User: The target is an ANTAR domain-containing protein from Amycolatopsis.

Target sequence: MSETTLSPAASSGSPDPTDDVVAMRDRLRFYRSRAEQLQYALDHRLPIEQAKGILAERYQIDIDAAFELLRSFCRNNNMKIHDVARTLVVQPSEGDRRISC

Starting antibody Fv: VH: EVQLVESGGNLVQPGGSLRLSCEVSGFTVSDYAISWVRQAPGQGLEWLSIIYKKGSTDYAESVKDRFTISRPDSKNTLYLQMNSLRAEDTGTYFCARDSEDYYGIMDVWGQGTTVTVSS VL: DIQMTQSPSSLSASVGDRVTITCQASQDISNDLNWYQQKPGKAPKLLIYGAKFLQTGVSSKFSGSGSGTHFTLTISSLQPEDIATYYCQQDDGGPTSFGGGTKVEIK

Folding the sequences together gives this model.
Amino acid sequence: MSETTLSPAASSGSPDPTDDVVAMRDRLRFYRSRAEQLQYALDHRLPIEQAKGILAERYQIDIDAAFELLRSFCRNNNMKIHDVARTLVVQPSEGDRRISC
Amino acid sequence: EVQLVESGGNLVQPGGSLRLSCEVSGFTVSDYAISWVRQAPGQGLEWLSIIYKKGSTDYAESVKDRFTISRPDSKNTLYLQMNSLRAEDTGTYFCARDSEDYYGIMDVWGQGTTVTVSS
Amino acid sequence: DIQMTQSPSSLSASVGDRVTITCQASQDISNDLNWYQQKPGKAPKLLIYGAKFLQTGVSSKFSGSGSGTHFTLTISSLQPEDIATYYCQQDDGGPTSFGGGTKVEIK
Repeated sequence: MSETTLSPAASSGSPDPTDDVVAMRDRLRFYRSRAEQLQYALDHRLPIEQAKGILAERYQIDIDAAFELLRSFCRNNNMKIHDVARTLVVQPSEGDRRISC
Repeated sequence: EVQLVESGGNLVQPGGSLRLSCEVSGFTVSDYAISWVRQAPGQGLEWLSIIYKKGSTDYAESVKDRFTISRPDSKNTLYLQMNSLRAEDTGTYFCARDSEDYYGIMDVWGQGTTVTVSS
Repeated sequence: DIQMTQSPSSLSASVGDRVTITCQASQDISNDLNWYQQKPGKAPKLLIYGAKFLQTGVSSKFSGSGSGTHFTLTISSLQPEDIATYYCQQDDGGPTSFGGGTKVEIK
């Protein structure tokens, strides 16, 4: 006389709490990694995109040409592109250009 | 499928010239910056040149007056013209695509073509 | 130009070992450091970008860390398919530059 049947009630009852904790930890780890990747993209793209806009307006060239100007300048002068970009964003004009409208 | 295929590697005498090709597929060649990188036998990687999306170019100092990168508008191919070749130019030459989302990251590489400069 | 120094230049480890490779920049490059794997006779393959982010399709056995001037690549459990030379590359300042490489072998 043996009751070795794994009851459907066990499968229909609450999941093992340990499995729920592990699953939650795995989801938290995944989203933390995605958030860090997004933060990296923001930190590295945003200053450069803003600098591209400033250079495009200053020199009347398109955005892709502004990037090429910035990158080539940095490579040819041993400068860090992110440092130059941040400097352009903070101090976009050294001559204090006035808007004529 | 994104692919880059180099060709044109050959045996060349010192002082000679050679033109390498990089044929791309799975993307339009002018939508990405693409670099040439070389590797001498048993040595590390050396960046040589880049052509940007709008066609401007930069060169490593070691090749600046001897190598020219180009990208004709009507082909999905870019070229590296190498003049005044020296023994130290011997190696495997790769073309590599810059990542669209992250500047300076080479996300796809070709298998390379071998150049030997020997008398 | 920014100099990238890798160490060790070569190493041998047993299958299953945890392997750590280091890369030193001659000046602060923030987190603009990428790691590439080159198996014998093959093209380089991007593993890690931005010091620590795994490229799509790359095994999670690889991890990167560091910022500023000191960076590491870790292989959590070395397997025969990981026999390769590993290169760091800075993409922050001046012409892009690669480290000298670390050749990884199985004892």

Expert: All structures and outcomes here are computed, and none rests on a binding measurement.

User: With heavy (HC) and light (LC) chains each numbered sequentially, what does HC Y102R do? Tyr102, in CDR-H3, has no stable target contact.

Expert: The swap is predicted to be neutral, so the starting design remains the reference. Arg102 only grazes target Tyr40, apparently too little contact to matter.

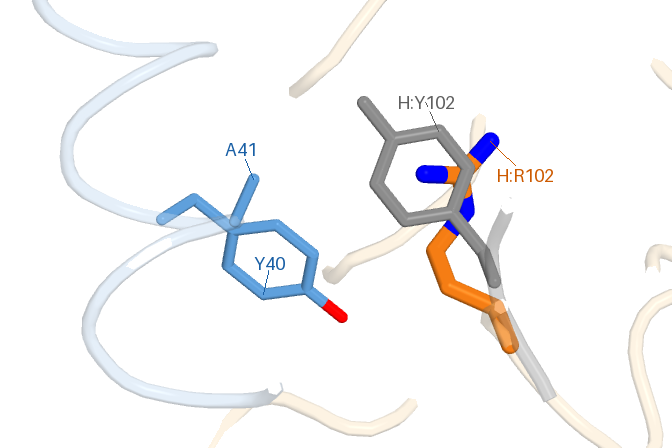
HC Y102R near target Tyr40 and Ala41, with the old side chain gray, the new one orange and target residues blue. The close-ups each come from a single predicted structure, whose polar contacts are dashed; a bond that most other predictions lack is treated as absent in the text.

User: What about HC Y52D? This CDR-H2 tyrosine lies against target Arg71.

Expert: It performs about as well as the reference in silico and is not kept. Asp52 forms a salt bridge with Arg71 but also sits near the target's negatively charged Glu68, so attraction and repulsion may cancel.

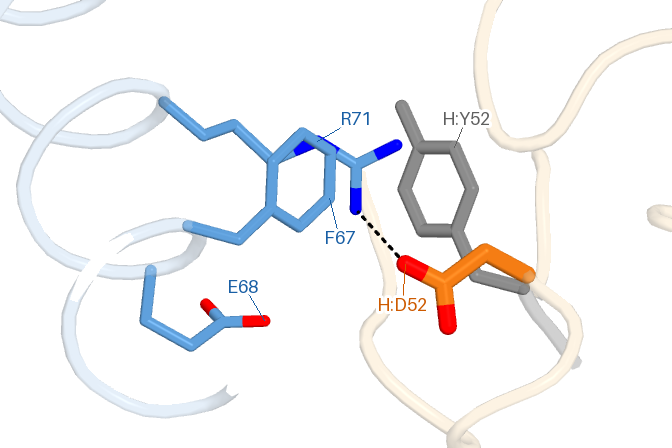
HC Y52D with target Phe67, Glu68 and Arg71, the old binder overlaid on the new pose.

User: LC Pro95, in CDR-L3, brushes target Arg75 and Asn78. How does P95M fare?

Expert: This variant outperforms in silico and becomes the reference. Met95 packs against Arg75, and LC Asp92 gains a hydrogen bond to the backbone of target Ile81. Methionine's long, flexible side chain probably suits the aliphatic part of the arginine, and removing proline may let the loop settle.

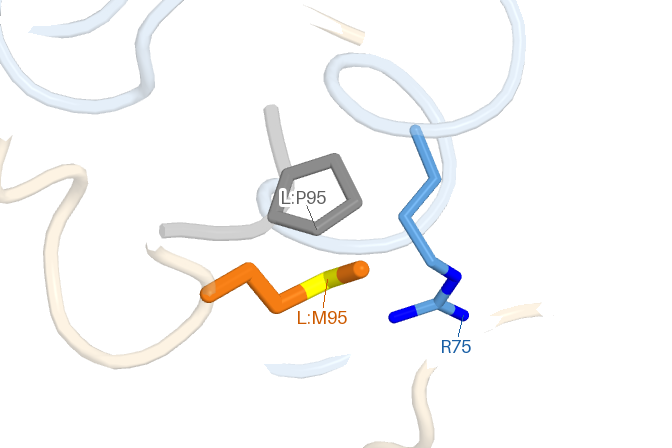
LC P95M beside target Arg75, the old binder overlaid on the new pose.

User: Next is HC Y52H with LC D28A+G50S+D92A. Tyr52 now rests on target Phe67 and Arg71, while Asp28 and Gly50 skim target Lys80 and Tyr40, respectively. Asp92 packs and forms a salt bridge with Lys80, besides bonding to Ile81.

Expert: The combination is predicted to be strongly deleterious and is dropped. No reliable pose emerges. Removing two acidic groups near Lys80 could contribute, but no single swap can be blamed.

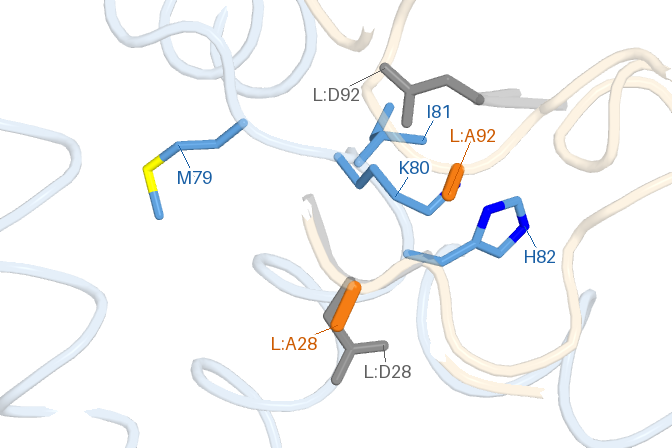
LC D92A+D28A near target Lys80 and Ile81, the variant overlaid on the earlier pose.

User: And LC D92S alone, replacing that partner of target Lys80 and Ile81?

Expert: It underperforms in silico, so Asp92 stays. Ser92 makes a backbone-to-backbone hydrogen bond with Ile81 but loses the packing and salt bridge with Lys80. In this pose, those side-chain contacts seem to matter.

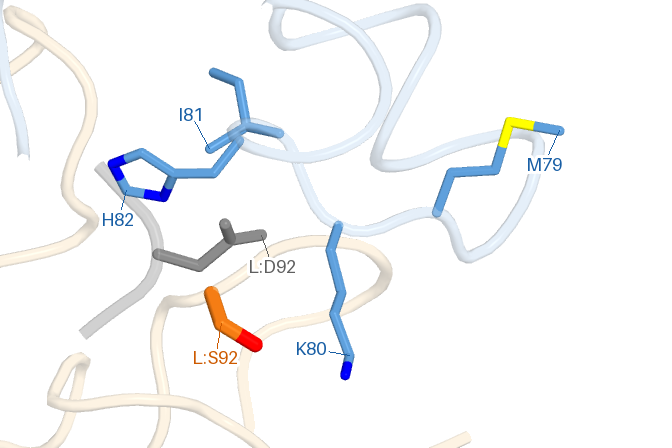
LC D92S with target Met79, Lys80, Ile81 and His82.

User: What happens with HC Y52D+Y103R and LC F53H+D91F? On the target, Tyr52 touches Phe67 and Arg71, Tyr103 touches Arg45, and Phe53 covers Glu36, Gln37 and Tyr40. Asp91 has a backbone hydrogen bond with Lys80.

Expert: The variant underperforms badly in silico, with no dependable pose, and is discarded. Y52D alone was neutral in the starting design, which casts suspicion on the other swaps or the combination. An arginine beside target Arg45 could be repelled, though that is conjecture.

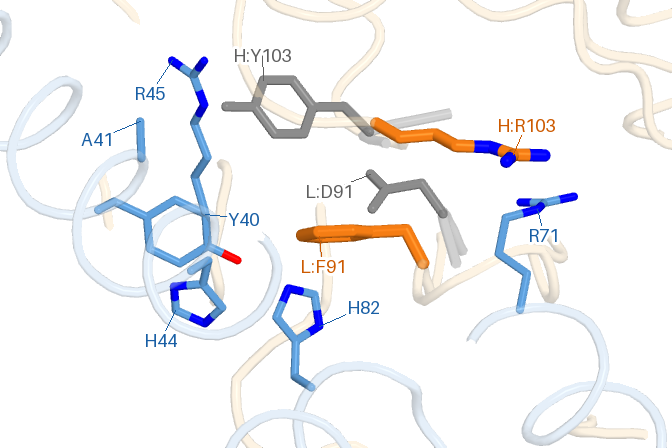
HC Y103R and LC D91F with target residues including His44, Arg45 and His82.

User: How about HC K54R with LC G93A+M95P? Lys54 leans on target Asp64, Gly93 lightly touches target Ile81 and His82, and Met95 lies on target Arg75.

Expert: Together they are predicted to be deleterious, and the reference holds. Arg54 adds a salt bridge to target Asp62 and contacts with Glu68, HC Lys53 pairs with Asp64, and Ala93 meets Lys80. However, Pro95 hardly reaches Arg75, and LC Asp92 loses its bond to Ile81. That undoes the gains of P95M, making the restored proline a likely contributor.

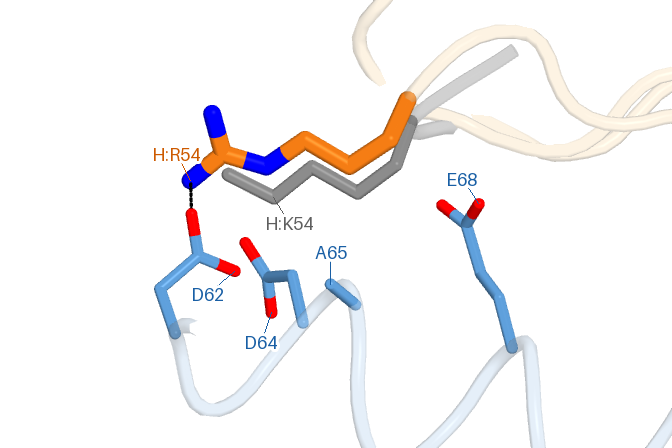
HC K54R with target Asp62, Asp64, Ala65 and Glu68, the old binder overlaid on the new pose.

User: HC Tyr103 sits against target Arg45. What does Y103F change?

Expert: Its effect is predicted to be neutral, so tyrosine stays. Phe103 packs on target His44 as well as Arg45, suggesting that the hydroxyl adds little in this pose.

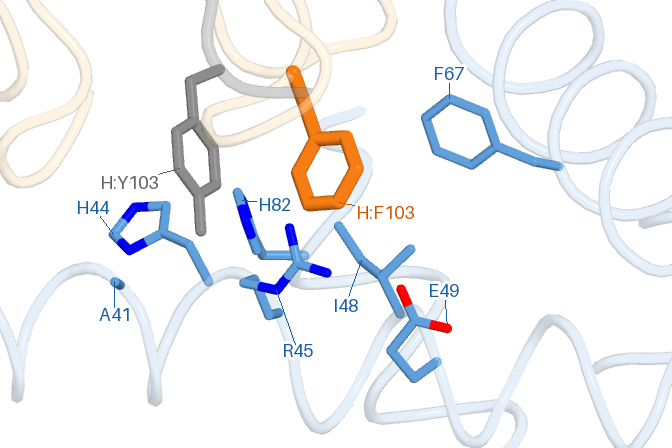
HC Y103F among target residues including His44, Arg45 and Ile48.

User: Consider HC K54F+I105T with LC D92N+G93L. Lys54 contacts target Asp64, and Ile105 grazes target Tyr40. Asp92 holds target Lys80 and Ile81, while Gly93 skims Ile81 and His82.

Expert: This set underperforms in silico and is left behind. Its pose is too uncertain to read contacts from. Losing the charges that face Asp64 and Lys80 is one possible cause.

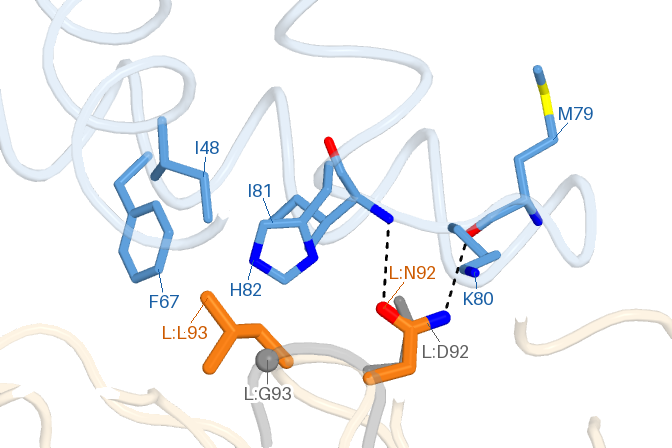
LC D92N+G93L with target residues including Lys80, Ile81 and His82.

User: What of HC E100S with LC D32N+K52S? Glu100 just reaches target Arg45. Asp32 packs and hydrogen-bonds with target His44 and forms a salt bridge with Lys80, and Lys52 forms one with target Glu36.

Expert: These swaps are predicted to be highly deleterious and are not adopted. No trustworthy pose results. They remove three charges, two of them in salt bridges, so weaker electrostatic pairing is plausible, although the individual effects are unresolved.

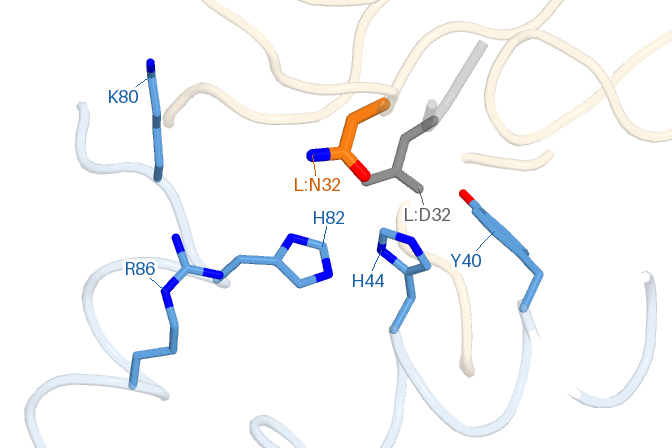
LC D32N with target residues including Tyr40, His44 and Lys80.

User: And HC Y102V with LC D92E+G93D? Tyr102 has no lasting contact, Asp92 engages target Lys80 and Ile81, and Gly93 brushes Ile81 and His82.

Expert: In silico the variant underperforms, leaving the reference unchanged. The pose shifts: Val102 meets target His44, Asp93 rests on Ile81, and LC Asp32 bonds to target Tyr40. Glu92 still touches Lys80 but loses the salt bridge and the Ile81 bond. Keeping the charge may not suffice when the side chain is longer and its neighbor changes too.

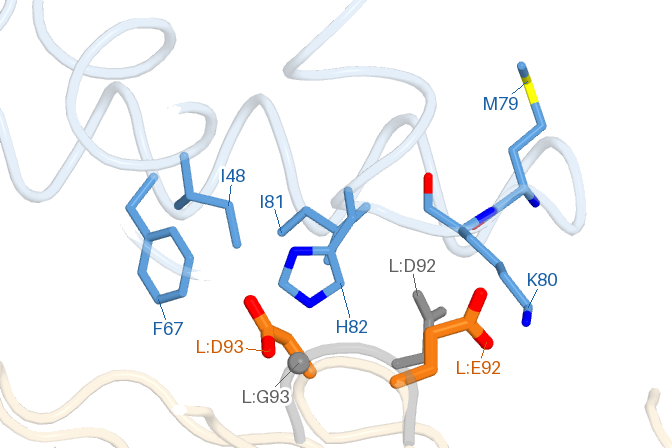
LC D92E+G93D with target residues including Lys80, Ile81 and His82.

User: What does HC K54N+D58W+Y103N do? Lys54 touches target Asp64, and Tyr103 touches target Arg45. Asp58 forms salt bridges with target Arg71 and Arg75.

Expert: It is predicted to be neutral and is not carried forward. Asn54 hydrogen-bonds to Asp64, Asn103 contacts target His44, and Trp58 spreads over target Glu68, Arg71 and Arg75. HC Thr57, Tyr59 and Glu61 also gain polar contacts with those arginines, which may help offset the lost salt bridges.

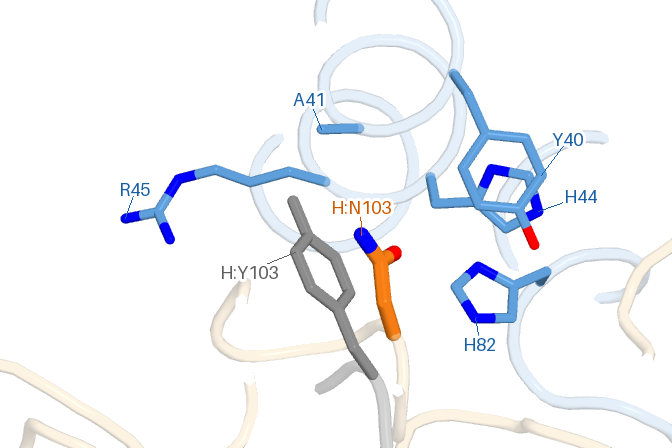
HC Y103N with target residues including His44, Arg45 and His82.

User: Now take HC S56A with LC G50T+F53L+G93Y. Ser56 touches target Glu68 and hydrogen-bonds to Arg71, and Phe53 covers target Glu36, Gln37 and Tyr40. Gly50 only skims target Tyr40, as Gly93 does Ile81 and His82.

Expert: The set is predicted to be beneficial, and all four swaps enter the reference. The pose shifts, with Thr50 packing on target Tyr40 and His44 and making a backbone hydrogen bond with Tyr40. Leu53 contacts Gln37, Tyr40 and Ala41, and Tyr93 lies along the target's Asn78–Lys80 loop. Ala56 has a backbone bond with Glu68, HC Tyr52 bonds to Arg71, and HC Lys53 pairs with Asp64, while LC Tyr49 leaves Tyr40.

Side chains in place of the two glycines plausibly fill empty space, but the credit cannot be divided.

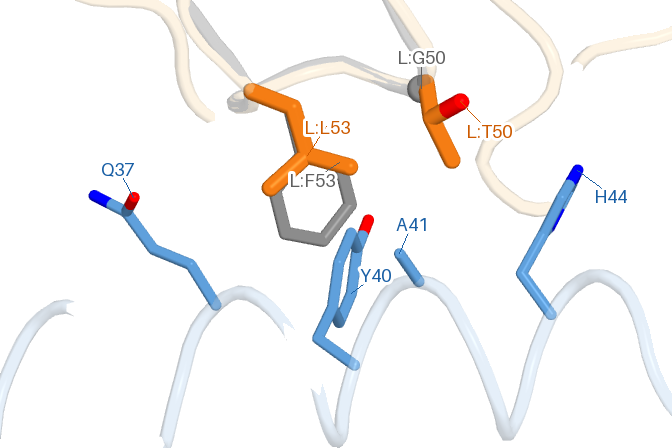
LC F53L+G50T with target Gln37, Tyr40, Ala41 and His44, the old binder overlaid on the new pose.

User: How does HC A33I+D98E with LC D92A fare? Ala33 and Asp98 lack steady contacts. Asp92 now packs on target Lys80, without a salt bridge, and bonds to the backbone of Ile81.

Expert: The trio outperforms in silico and becomes the reference. Ile33 reaches target Phe67, Glu98 forms a salt bridge with Arg71, and Ala92 holds Ile81 backbone to backbone. HC Trp47 gains contact with target Arg75 and HC Tyr103 with His82, though hydrogen bonds to Glu68 and Arg71 are lost.

The longer HC side chains probably span gaps. Replacing Asp92 may cost less than it did with D92S because its salt bridge is already gone, but no swap is isolated here.

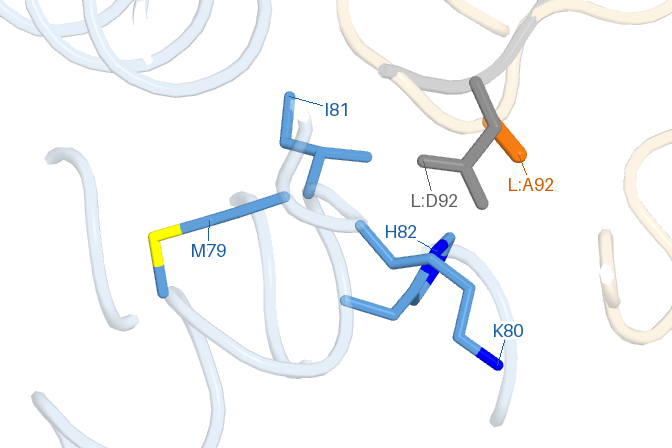
LC D92A with target Met79, Lys80, Ile81 and His82.

User: What about HC D58G+E98R with LC S30D+G94F? Asp58 and Glu98 form salt bridges with target Arg75 and Arg71, respectively. Ser30 hydrogen-bonds to target Lys80, and Gly94 grazes target Arg71, Cys74 and Arg75.

Expert: It underperforms by a wide margin in silico and is set aside. Gly58 scarcely meets Arg75, and Arg98 has no stable partner. Phe94 packs on Arg75, but HC Trp47 and Tyr59 lose it. Asp30 pairs with Lys80 while approaching the target's like-charged Asp83. Giving up both arginine salt bridges is a likely part of the cost.

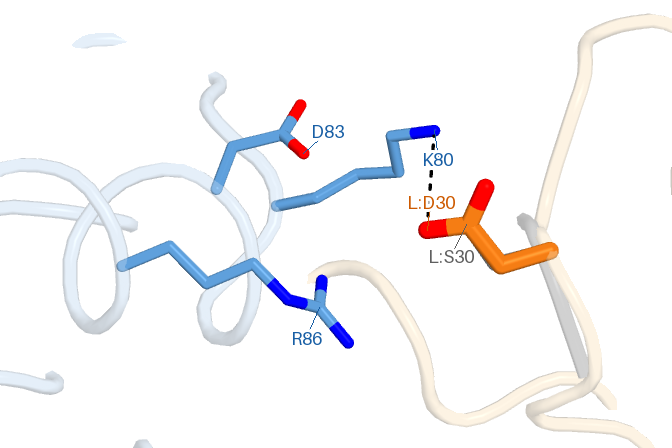
LC S30D with target Lys80, Asp83 and Arg86.

User: And LC Y93K? Tyr93 lies on target Asn78, Met79 and Lys80 and shares a backbone hydrogen bond with Arg75.

Expert: The swap is predicted to be deleterious, so tyrosine stays. Lys93 touches the same loop but loses the Arg75 bond. HC Trp47 and Tyr59 also lose Arg75, and HC Asp101 stops packing on target Arg45. The ring may steady the wider interface, whereas a positive charge probably fits poorly near Arg75 and Lys80.

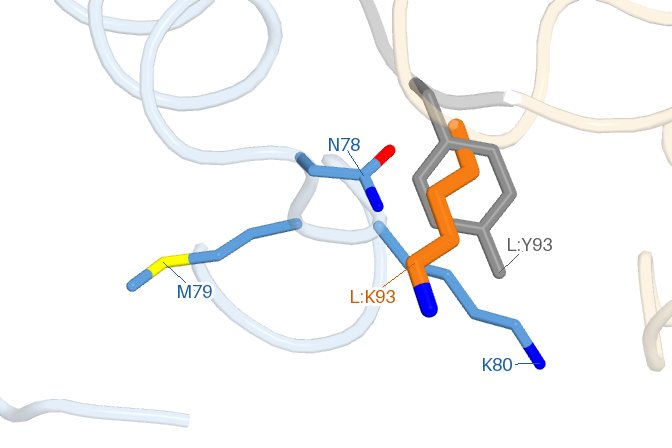
LC Y93K with target Asn78, Met79 and Lys80.

User: Which design is best overall, and what does this target want?

Expert: The design with HC A33I+S56A+D98E and LC G50T+F53L+D92A+G93Y+P95M leads. It far outperforms the start in silico, and its interface is predicted with confidence.

Its sequence: VH: EVQLVESGGNLVQPGGSLRLSCEVSGFTVSDYIISWVRQAPGQGLEWLSIIYKKGATDYAESVKDRFTISRPDSKNTLYLQMNSLRAEDTGTYFCARESEDYYGIMDVWGQGTTVTVSS VL: DIQMTQSPSSLSASVGDRVTITCQASQDISNDLNWYQQKPGKAPKLLIYTAKLLQTGVSSKFSGSGSGTHFTLTISSLQPEDIATYYCQQDAYGMTSFGGGTKVEIK

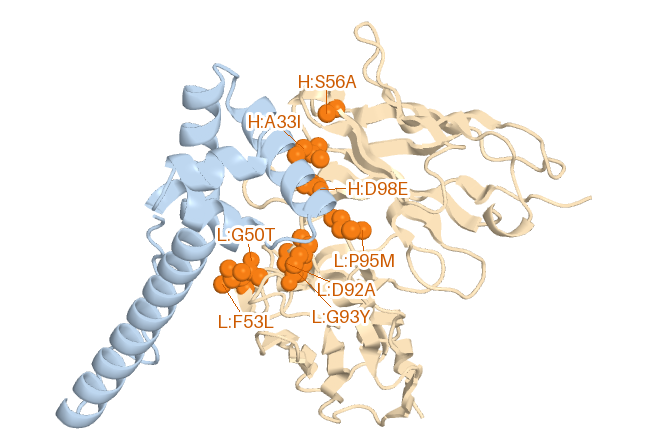
The whole final complex, with the target pale blue, the binder pale orange and side chains that differ from the start as orange spheres.

The predictions favor acidic partners for the target's basic residues: HC Asp58 for Arg75, HC Glu98 for Arg71, HC Asp101 for Arg45 and LC Asp28 for Lys80. HC Lys53 and Lys54 complement target Asp64 and Asp62, and LC Asp32 hydrogen-bonds to target His44 and His82.

They also favor close, uncharged packing: HC Ile33 on target Phe67, LC Thr50 and Leu53 around target Tyr40, and HC Tyr103 among target His44, Ile48, Phe67, Ile81 and His82. LC Ala92 needs only its backbone to bond with target Ile81. Single swaps give the clearest support, favoring methionine over proline at LC 95 and tyrosine over lysine at LC 93.

The predictions argue against removing established salt bridges without compensating contacts, and against placing like charges together, especially positive ones near target Arg71, Arg75 and Lys80.